# An antibody Fv against a DUF370 domain-containing protein

A tyrosine sits in a loop of polar and charged residues, near a helical surface that mixes leucines with charged side chains. This is the site our antibody faces on its target, a DUF370 domain-containing protein from Natranaerobius. All structures and binding outcomes here are computed predictions, not measurements.

Target sequence: MFVHIGDNIVLPIKEIVGIFDISVLEDKATRDFLKISEEEGFVKNNKYDNRERSFVLTGQNIYFSPITSVTLKKRIEKIYNQQDGDLFEQEEEDEIDNT

Starting antibody: VH: QVQLVQSGAEVKKPGSSVKVSCKASGYTFSKYNIHWVRQAPGQGLEWIGYINTLFDTTEYNQKFKDKATITADESTNTAYMELSSLRSEDTAVYYCARFSGAFYYWGQGTLVTVSS VL: DIQMTQSPSTLSASVGDRVTITCSASSSVNYLHWYQQKPGKAPKLLIYTVSNLASGVPARFSGSGSGTEFTLTISSLQPDDFATYYCHQSNSLPFTFGQGTKVEVK

The two are predicted to dock like this:
Amino acid sequence: MFVHIGDNIVLPIKEIVGIFDISVLEDKATRDFLKISEEEGFVKNNKYDNRERSFVLTGQNIYFSPITSVTLKKRIEKIYNQQDGDLFEQEEEDEIDNT
Amino acid sequence: QVQLVQSGAEVKKPGSSVKVSCKASGYTFSKYNIHWVRQAPGQGLEWIGYINTLFDTTEYNQKFKDKATITADESTNTAYMELSSLRSEDTAVYYCARFSGAFYYWGQGTLVTVSS
Amino acid sequence: DIQMTQSPSTLSASVGDRVTITCSASSSVNYLHWYQQKPGKAPKLLIYTVSNLASGVPARFSGSGSGTEFTLTISSLQPDDFATYYCHQSNSLPFTFGQGTKVEVK
């Protein structure tokens, strides 16, 4: 079973360790972890356009996603409940952050 | 409140360099990229490049790749742009701007004048 | 690089007029933004992602379009609206702006 995380990236659900809202970057320890991970080559889709709403941690890699963590978690739930692979995509609009 | 405050105007001779600062406040600095945009007198806006403030990685408009060097210091919440080998055509107002899907927050601009 | 072309370059108008500014992209974009700039000031975001009004921007401003053709409309021009307007694409690097449209007093 696979989930689409945006930017034409599809991940095996079984490899997902965690899904984190981009707001966790308010935490310095999280920022330091991501910096080290990037230096070691574990951050795979580094688009740098600040449309990222979440990041997905797998056993091997980290992927940034324009889709909110809430929406990604809902997609995974729907996939498990349907089990036929019907992927009705719920689009979250890109918003600017003016805070 | 989110604020970007740039260093003051500079008058420079051809062949010299200048380093413009952009101090950010009111938000977590590493959460958003800082871009640099220039505007020559009477002209439009031209994108120079940006720094990813989380990863300290940069991308440049090919036109400015050998002219501009963008850096950042998370400990002081400050981005910098250095312009090298200044020429008269580098005379412009230089803006920093925070990108969050669009450029909602801009610095006040820094006039760099290059004259002989 | 995606070229952004605005039309017209200069527009003379009176208070109360409906003003339309167009922006053409050399290839399809969907992250298209509009800024207002007054002399001596930094640009101010008006519209993001084609049609979304930025916080604090008056409702007389609107954006529309898709693909390669986009418009900024001011439904009833006010004295505060005499300025230069820029479109901007953020689909791909380098980010590019239109050359600007100056809206001036008729």
């Amino acid at each position: 079973m696979f989930v689409h995380i945006g930017d034409n990236i599809v991940l095996p659900i079984k490899e997902i360790v965690g899904i984190f809202d981009i707001s966790v970057l308010e935490d310095k320890a999280t920022r330091d972890f991501l910096k080290i991970s990037e230096e070691e080559g574990f951050v795979k889709n580094n688009k740098y356009d600040n449309r990222e709403r979440s990041f997905v941690l797998t056993g091997q890699n980290i992927y940034f996603s324009p889709i909110t963590s809430v929406t990604l978690k809902k997609r995974i739930e729907k996939i498990y409940n349907q089990q036929d692979g019907d992927l009705f995509e719920q689009e979250e609009e890109d918003e600017i952050d003016n805070t | 409140q989110v604020q970007l405050v740039q260093s003051g105007a500079e008058v420079k001779k051809p062949g010299s360099s200048v380093k413009v600062s952009c101090k950010a406040s009111g938000y977590t600095f590493s959460k958003y990229n800082i871009h640099w945009v220039r505007q020559a007198p009477g002209q439009g806006l031209e994108w120079i490049g940006y720094i990813n403030t989380l990863f300290d990685t940069t991308e440049y408009n090919q036109k400015f790749k050998d002219k501009a060097t963008i850096t950042a210091d998370e400990s002081t919440n400050t981005a910098y742009m250095e312009l090298s080998s200044l020429r008269s055509e580098d005379t412009a107002v230089y803006y920093c701007a925070r990108f969050s899907g669009a450029f909602y927050y801009w610095g006040q601009g820094t006039l760099v004048t290059v004259s002989s | 690089d995606i070229q952004m072309t605005q039309s017209p370059s200069t527009l003379s108008a009176s208070v109360g007029d409906r003003v339309t500014i167009t922006c053409s992209a050399s290839s399809s974009v969907n992250y298209l933004h509009w800024y207002q700039q007054k002399p001596g000031k930094a640009p101010k975001l008006l519209i993001y992602t084609v049609s979304n009004l930025a916080s604090g921007v008056p409702a007389r401003f609107s954006g529309s379009g898709s693909g390669t053709e986009f418009t900024l409309t001011i439904s009833s021009l006010q004295p505060d609206d005499f300025a230069t307007y820029y479109c901007h694409q953020s689909n791909s690097l380098p980010f590019t702006f239109g050359q600007g449209t100056k809206v001036e007093v008729k």

Numbering runs sequentially along each chain, rather than following an antibody scheme. Initially, heavy-chain Leu54 and Phe55 lie against the helical surface, while heavy-chain Asn33 hydrogen-bonds to target Tyr48 and Asn50 in the loop. Each mutant is compared with the working design, the best so far.

## Heavy-chain serine 30 to glutamate and lysine 31 to isoleucine

This CDR-H1 pair is predicted to enhance affinity, giving a new working design. Glu30 turns glancing contacts into salt bridges with target Arg31 and Lys35. Ile31 gives up lysine's salt bridge to target Glu26, but packs against Leu25 and Glu26 and hydrogen-bonds through its backbone to Asn50. Either substitution could be responsible.

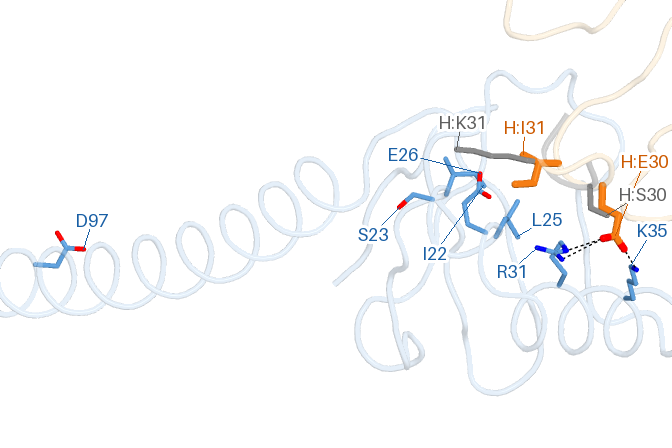
Heavy-chain Glu30 and Ile31 near target Leu25, Glu26, Arg31 and Lys35, with old side chains gray, new ones orange and target residues blue. Here and below, any dashes link polar atoms that lie close in one sampled model; a bond that most other predictions lack is treated as absent in the text.

## Heavy-chain asparagine 33 to histidine and light-chain serine 90 to lysine

Per the model, these substitutions severely impair recognition. His33 still contacts target Asn50 but loses the backbone hydrogen bond. Lys90, in CDR-L3, gains a salt bridge to target Asp94, evidently without rescuing the mutant.

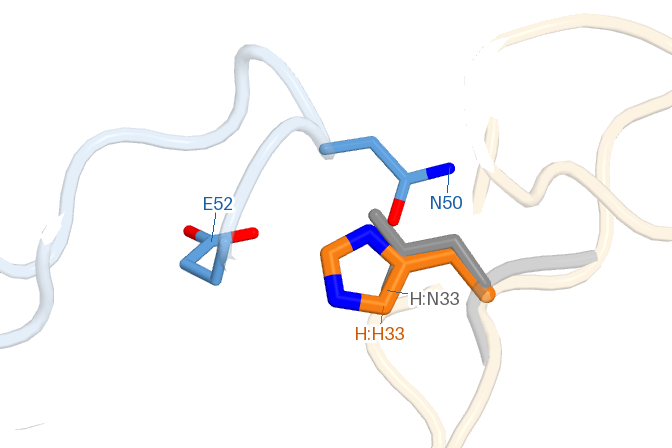
Heavy-chain asparagine 33 to histidine near target Asn50 and Glu52, with the old binder overlaid on the new pose.

## Heavy-chain glutamate 30 to serine and isoleucine 31 to leucine

Relative to the working design, this mutant is expected to bind worse. Leu31 packs much as isoleucine does, but Ser30 loses both salt bridges, and heavy-chain Tyr32 loses its packing against target Asn50. The substitutions' effects cannot be separated.

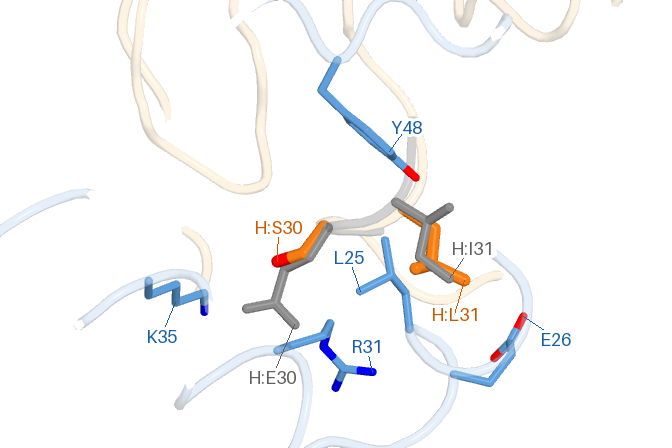
Heavy-chain Ser30 and Leu31 near target Leu25, Glu26, Arg31 and Lys35.

## Heavy-chain glutamate 30 to serine and glycine 101 to phenylalanine

Swapped into the working design, these residues impair predicted binding. Ser30 offers target Arg31 only a hydrogen bond. In CDR-H3, glycine skims target Asn50 and Arg51, whereas Phe101 rests against Thr99. Lost charge or added bulk may contribute.

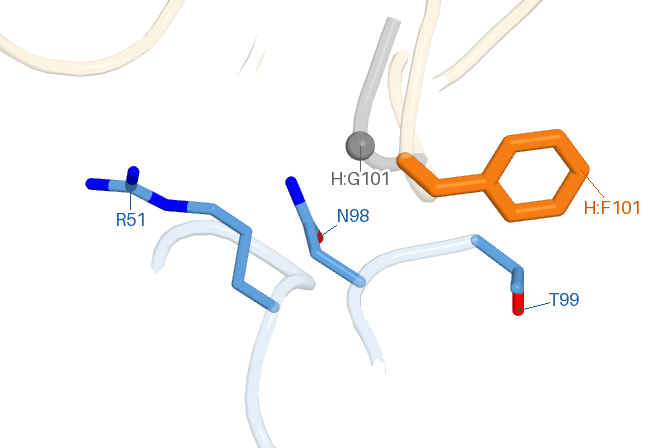
Heavy-chain glycine 101 to phenylalanine near target Arg51, Asn98 and Thr99.

## Heavy-chain glutamate 30 to serine, asparagine 33 to phenylalanine and tyrosine 104 to alanine; light-chain valine 50 to alanine

For this mutant, modelled binding is far worse. Phe33 packs against target Asn50 without asparagine's hydrogen bonds, and Ser30 loses the salt bridges. Tyr104 and Val50 have no steady contacts to lose. Weaker hydrogen bonding to the loop is one plausible cause.

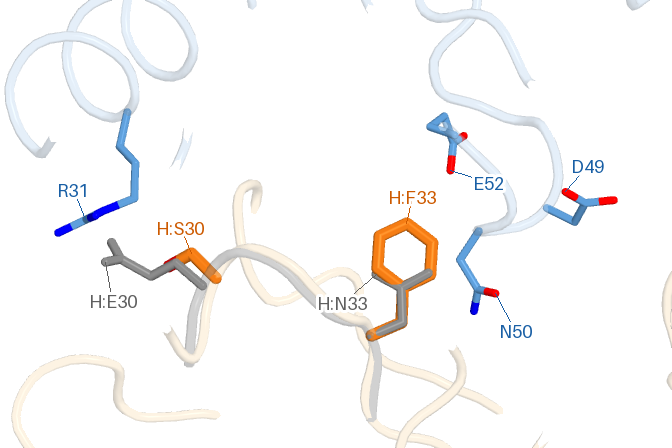
Heavy-chain Phe33 and Ser30 near target Asn50 and Arg31, with the old binder overlaid on the new pose.

## Heavy-chain asparagine 33 to glutamine

This substitution alone is predicted to reduce affinity. Glutamine, one carbon longer, reaches target Asp49 and the Tyr48 backbone but loses the packing and side-chain hydrogen bond to Asn50. Alongside the histidine and phenylalanine mutants, this suggests that both asparagine's length and its amide matter.

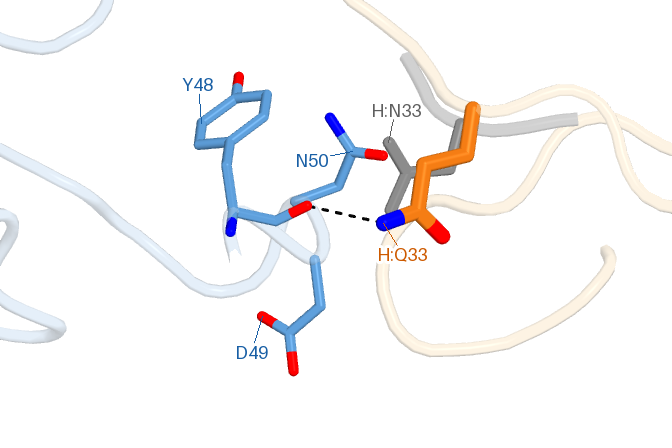
Heavy-chain asparagine 33 to glutamine near target Tyr48, Asp49 and Asn50.

## Heavy-chain glutamate 59 to tryptophan

In the model, tryptophan leaves recognition about the same. Neither side chain at this CDR-H2 position makes steady target contact, so the working design stays.

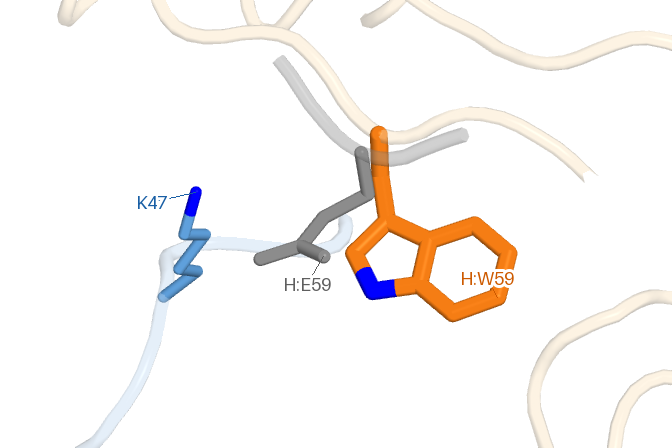
Heavy-chain glutamate 59 to tryptophan near target Lys47.

## Heavy-chain threonine 57 to lysine

Relative to the working design, this mutant is predicted to bind better and replaces it. Threonine in CDR-H2 only brushes target Glu38, while lysine hydrogen-bonds to the Asn46 backbone. Its length probably lets it reach the loop.

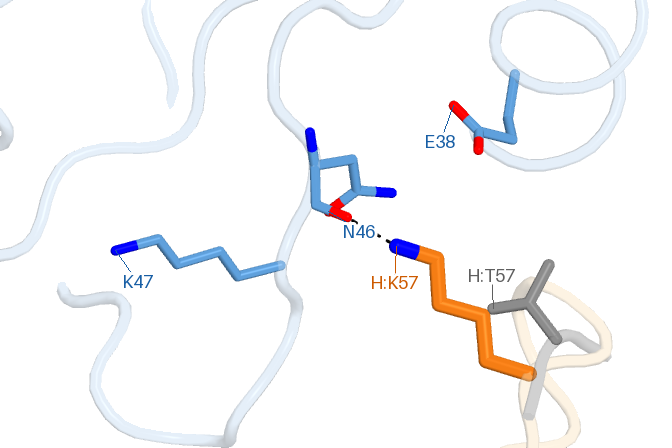
Heavy-chain threonine 57 to lysine near target Glu38, Asn46 and Lys47.

## Light-chain asparagine 52 to methionine

Swapping in methionine does not appreciably alter predicted binding, and it is set aside. This CDR-L2 position has no steady target contact before or after.

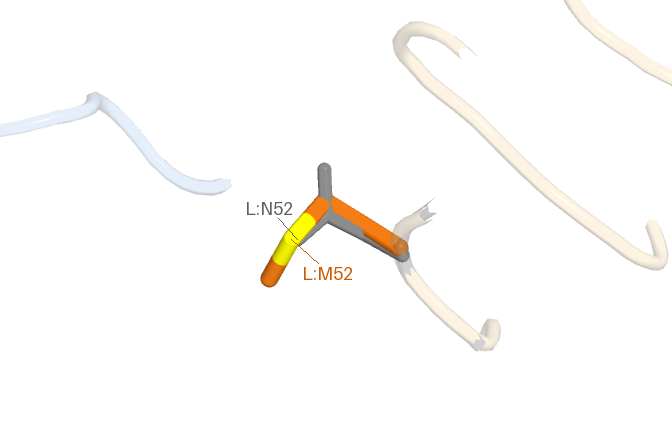
Light-chain asparagine 52 to methionine, with the old binder overlaid on the new pose and no target residue close enough to draw.

## Heavy-chain serine 100 to leucine and light-chain serine 90 to aspartate

For this pair, the modelled interface binds worse. Asp90 keeps its backbone hydrogen bond to target Arg51 and adds a salt bridge, while Leu100 in CDR-H3 loses a faint contact with Asn50. The pose shifts, costing heavy-chain Ile31 and Leu54 their contacts with target Tyr48, which may outweigh the new charge pair.

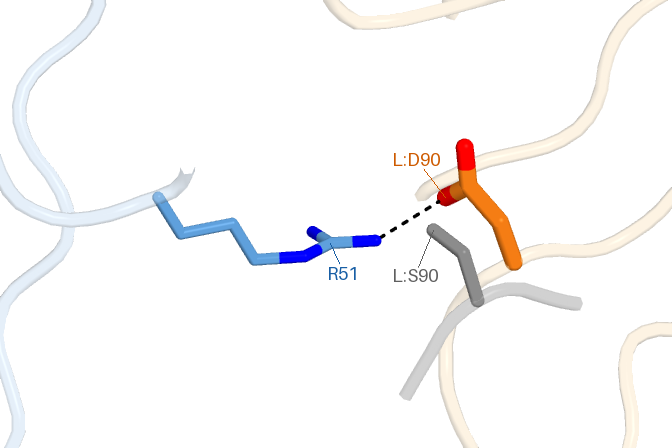
Light-chain serine 90 to aspartate near target Arg51.

## Heavy-chain asparagine 52 to arginine

Arginine at this CDR-H2 position is predicted to reduce affinity greatly. It keeps the packing against target Tyr48 and adds a salt bridge to target Glu52, while heavy-chain Glu30 loses packing against Arg31. These contacts do not explain so large a drop.

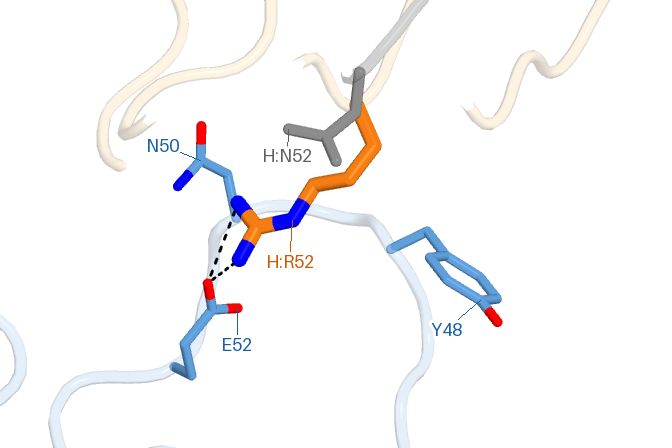
Heavy-chain asparagine 52 to arginine near target Tyr48, Asn50 and Glu52.

## Heavy-chain glutamate 30 to serine and isoleucine 34 to methionine; light-chain histidine 33 to threonine and asparagine 52 to methionine

Per the model, this combination enhances recognition, and all four substitutions enter the working design. Ser30 loses the salt bridge to target Arg31, so Glu30 is dispensable here. The other three positions make no steady target contact. Elsewhere, target Lys35 trades its salt bridge from heavy-chain Glu74 to Asp56 and gains a hydrogen bond to the heavy-chain Thr53 backbone. The benefit may be indirect, and no single substitution can be credited.

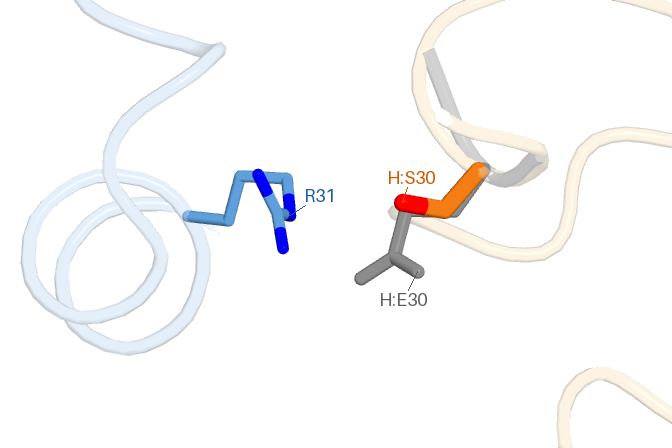
Heavy-chain glutamate 30 to serine near target Arg31.

## Heavy-chain threonine 28 to histidine, isoleucine 31 to tyrosine and phenylalanine 55 to leucine; light-chain serine 90 to glutamate

Relative to the working design, this mutant is expected to bind far worse. The model cannot place it reliably, so its contacts are unknown. All four original residues engage the target: Thr28 at Glu26, Ile31 at Leu25, Phe55 between helix and loop, and Ser90 at Arg51.

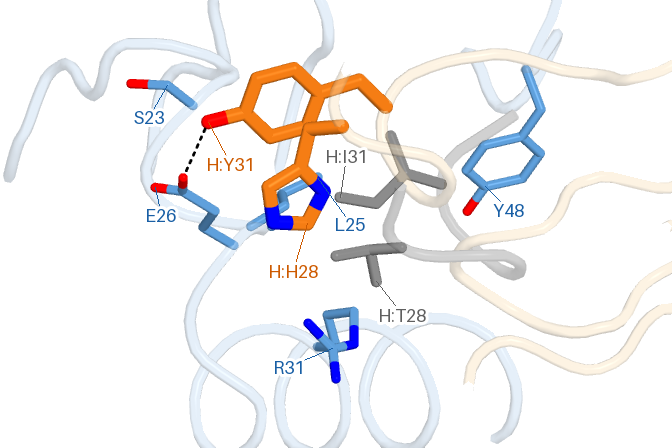
Heavy-chain His28 and Tyr31 with target Leu25, Glu26, Arg31 and Tyr48.

## Heavy-chain tyrosine 32 to histidine, tyrosine 50 to tryptophan, leucine 54 to tryptophan and phenylalanine 55 to tyrosine

Swapped in together, these residues sharply impair predicted binding. His32 still grazes target Asn50, Trp50 packs against Tyr48, and Trp54 spreads over the helical surface. Tyr55 hydrogen-bonds to target Asn46 but loses phenylalanine's packing against Leu34, Lys35 and Phe64. Bulkier rings may disturb this hydrophobic fit.

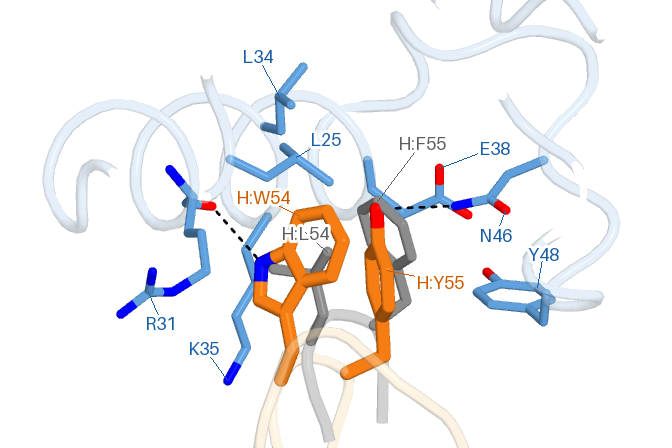
Heavy-chain Trp54 and Tyr55 near target Leu34, Lys35, Glu38 and Tyr48.

## Heavy-chain aspartate 56 to asparagine

For this mutant, computed binding is about the same, and aspartate stays. Removing the charge in CDR-H2 sacrifices a salt bridge to target Lys35 but relieves a like-charge approach to Glu39. The effects may cancel.

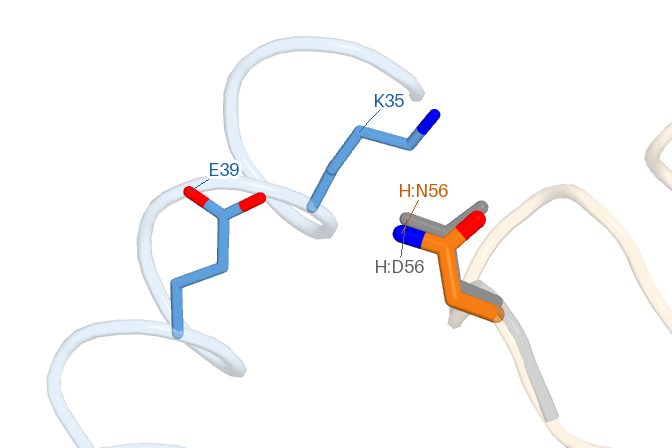
Heavy-chain aspartate 56 to asparagine near target Lys35 and Glu39.

## Heavy-chain tyrosine 32 to valine

Valine is predicted to reduce affinity drastically, and no reliable pose emerges. Tyr32 only grazes target Asn50, so direct contact hardly explains this. Its ring may support CDR-H1 between Ile31 and Asn33.

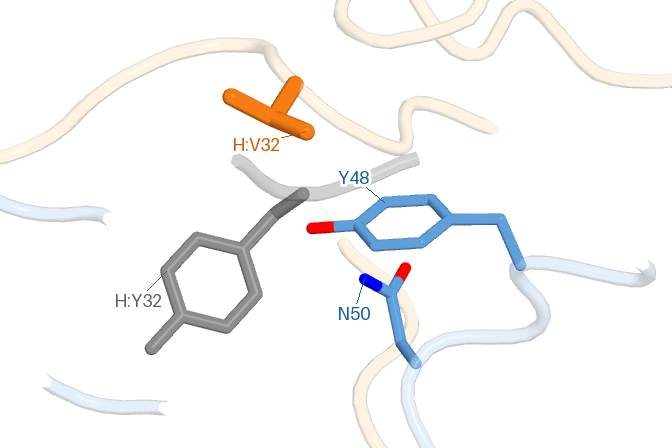
Heavy-chain tyrosine 32 to valine near target Tyr48 and Asn50, with the mutant overlaid on the earlier pose.

## Heavy-chain serine 100 to glycine and light-chain serine 92 to glycine

Per the model, the glycines leave recognition roughly intact, and neither is kept. Gly100 exchanges a faint contact with target Asn50 for a backbone hydrogen bond to Asp97. Light-chain position 92 makes no steady contact either way.

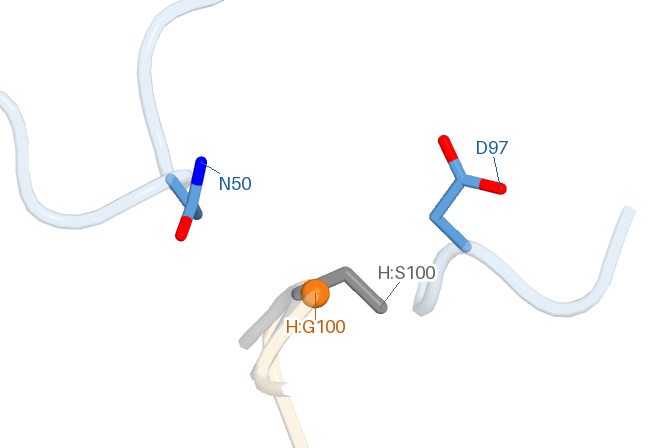
Heavy-chain serine 100 to glycine near target Asn50 and Asp97.

## Heavy-chain tyrosine 50 to glutamate

Relative to the working design, predicted binding is about the same, so tyrosine stays. Only light contacts with target Lys47 and Tyr48 disappear at this position. Heavy-chain Lys57 swaps a hydrogen bond to the Lys47 backbone for a salt bridge to target Glu38, perhaps an even trade.

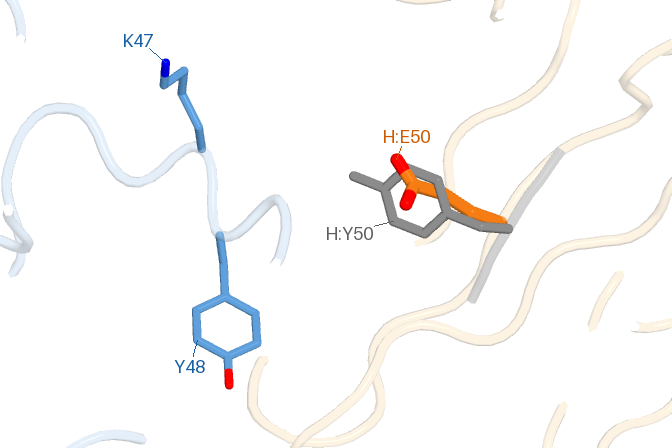
Heavy-chain tyrosine 50 to glutamate near target Lys47 and Tyr48.

## The final design

The best design differs from the start by heavy-chain Ile31, Met34 and Lys57 and light-chain Thr33 and Met52. It is predicted to bind far better, with a confidently modelled interface.

Final antibody: VH: QVQLVQSGAEVKKPGSSVKVSCKASGYTFSIYNMHWVRQAPGQGLEWIGYINTLFDKTEYNQKFKDKATITADESTNTAYMELSSLRSEDTAVYYCARFSGAFYYWGQGTLVTVSS VL: DIQMTQSPSTLSASVGDRVTITCSASSSVNYLTWYQQKPGKAPKLLIYTVSMLASGVPARFSGSGSGTEFTLTISSLQPDDFATYYCHQSNSLPFTFGQGTKVEVK

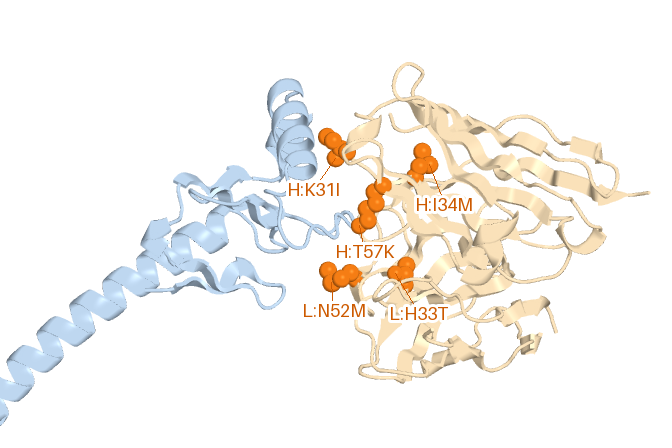
The final complex, with the target pale blue, the antibody pale orange and substituted side chains as orange spheres.

## What this target wants

At the target's loop, the predictions favor short amides at heavy-chain 33 and 52, against Asn50 and Tyr48, and a long hydrogen-bond donor, lysine, at 57. They also favor keeping heavy-chain Tyr32, probably for support.

On the helical surface, they favor hydrophobic packing by heavy-chain Ile31, Leu54 and Phe55, with Thr28 hydrogen-bonding to target Glu26 and light-chain Ser90 holding Arg51 in the loop. These positions change only in combinations, so their individual preferences are less certain. Heavy-chain 50, 56 and 59 tolerate their single substitutions.

The predictions argue against lengthening heavy-chain Asn33 or Asn52, shrinking Tyr32 to valine, or enlarging several contact residues at once. A new salt bridge alone is no reason to expect tighter binding.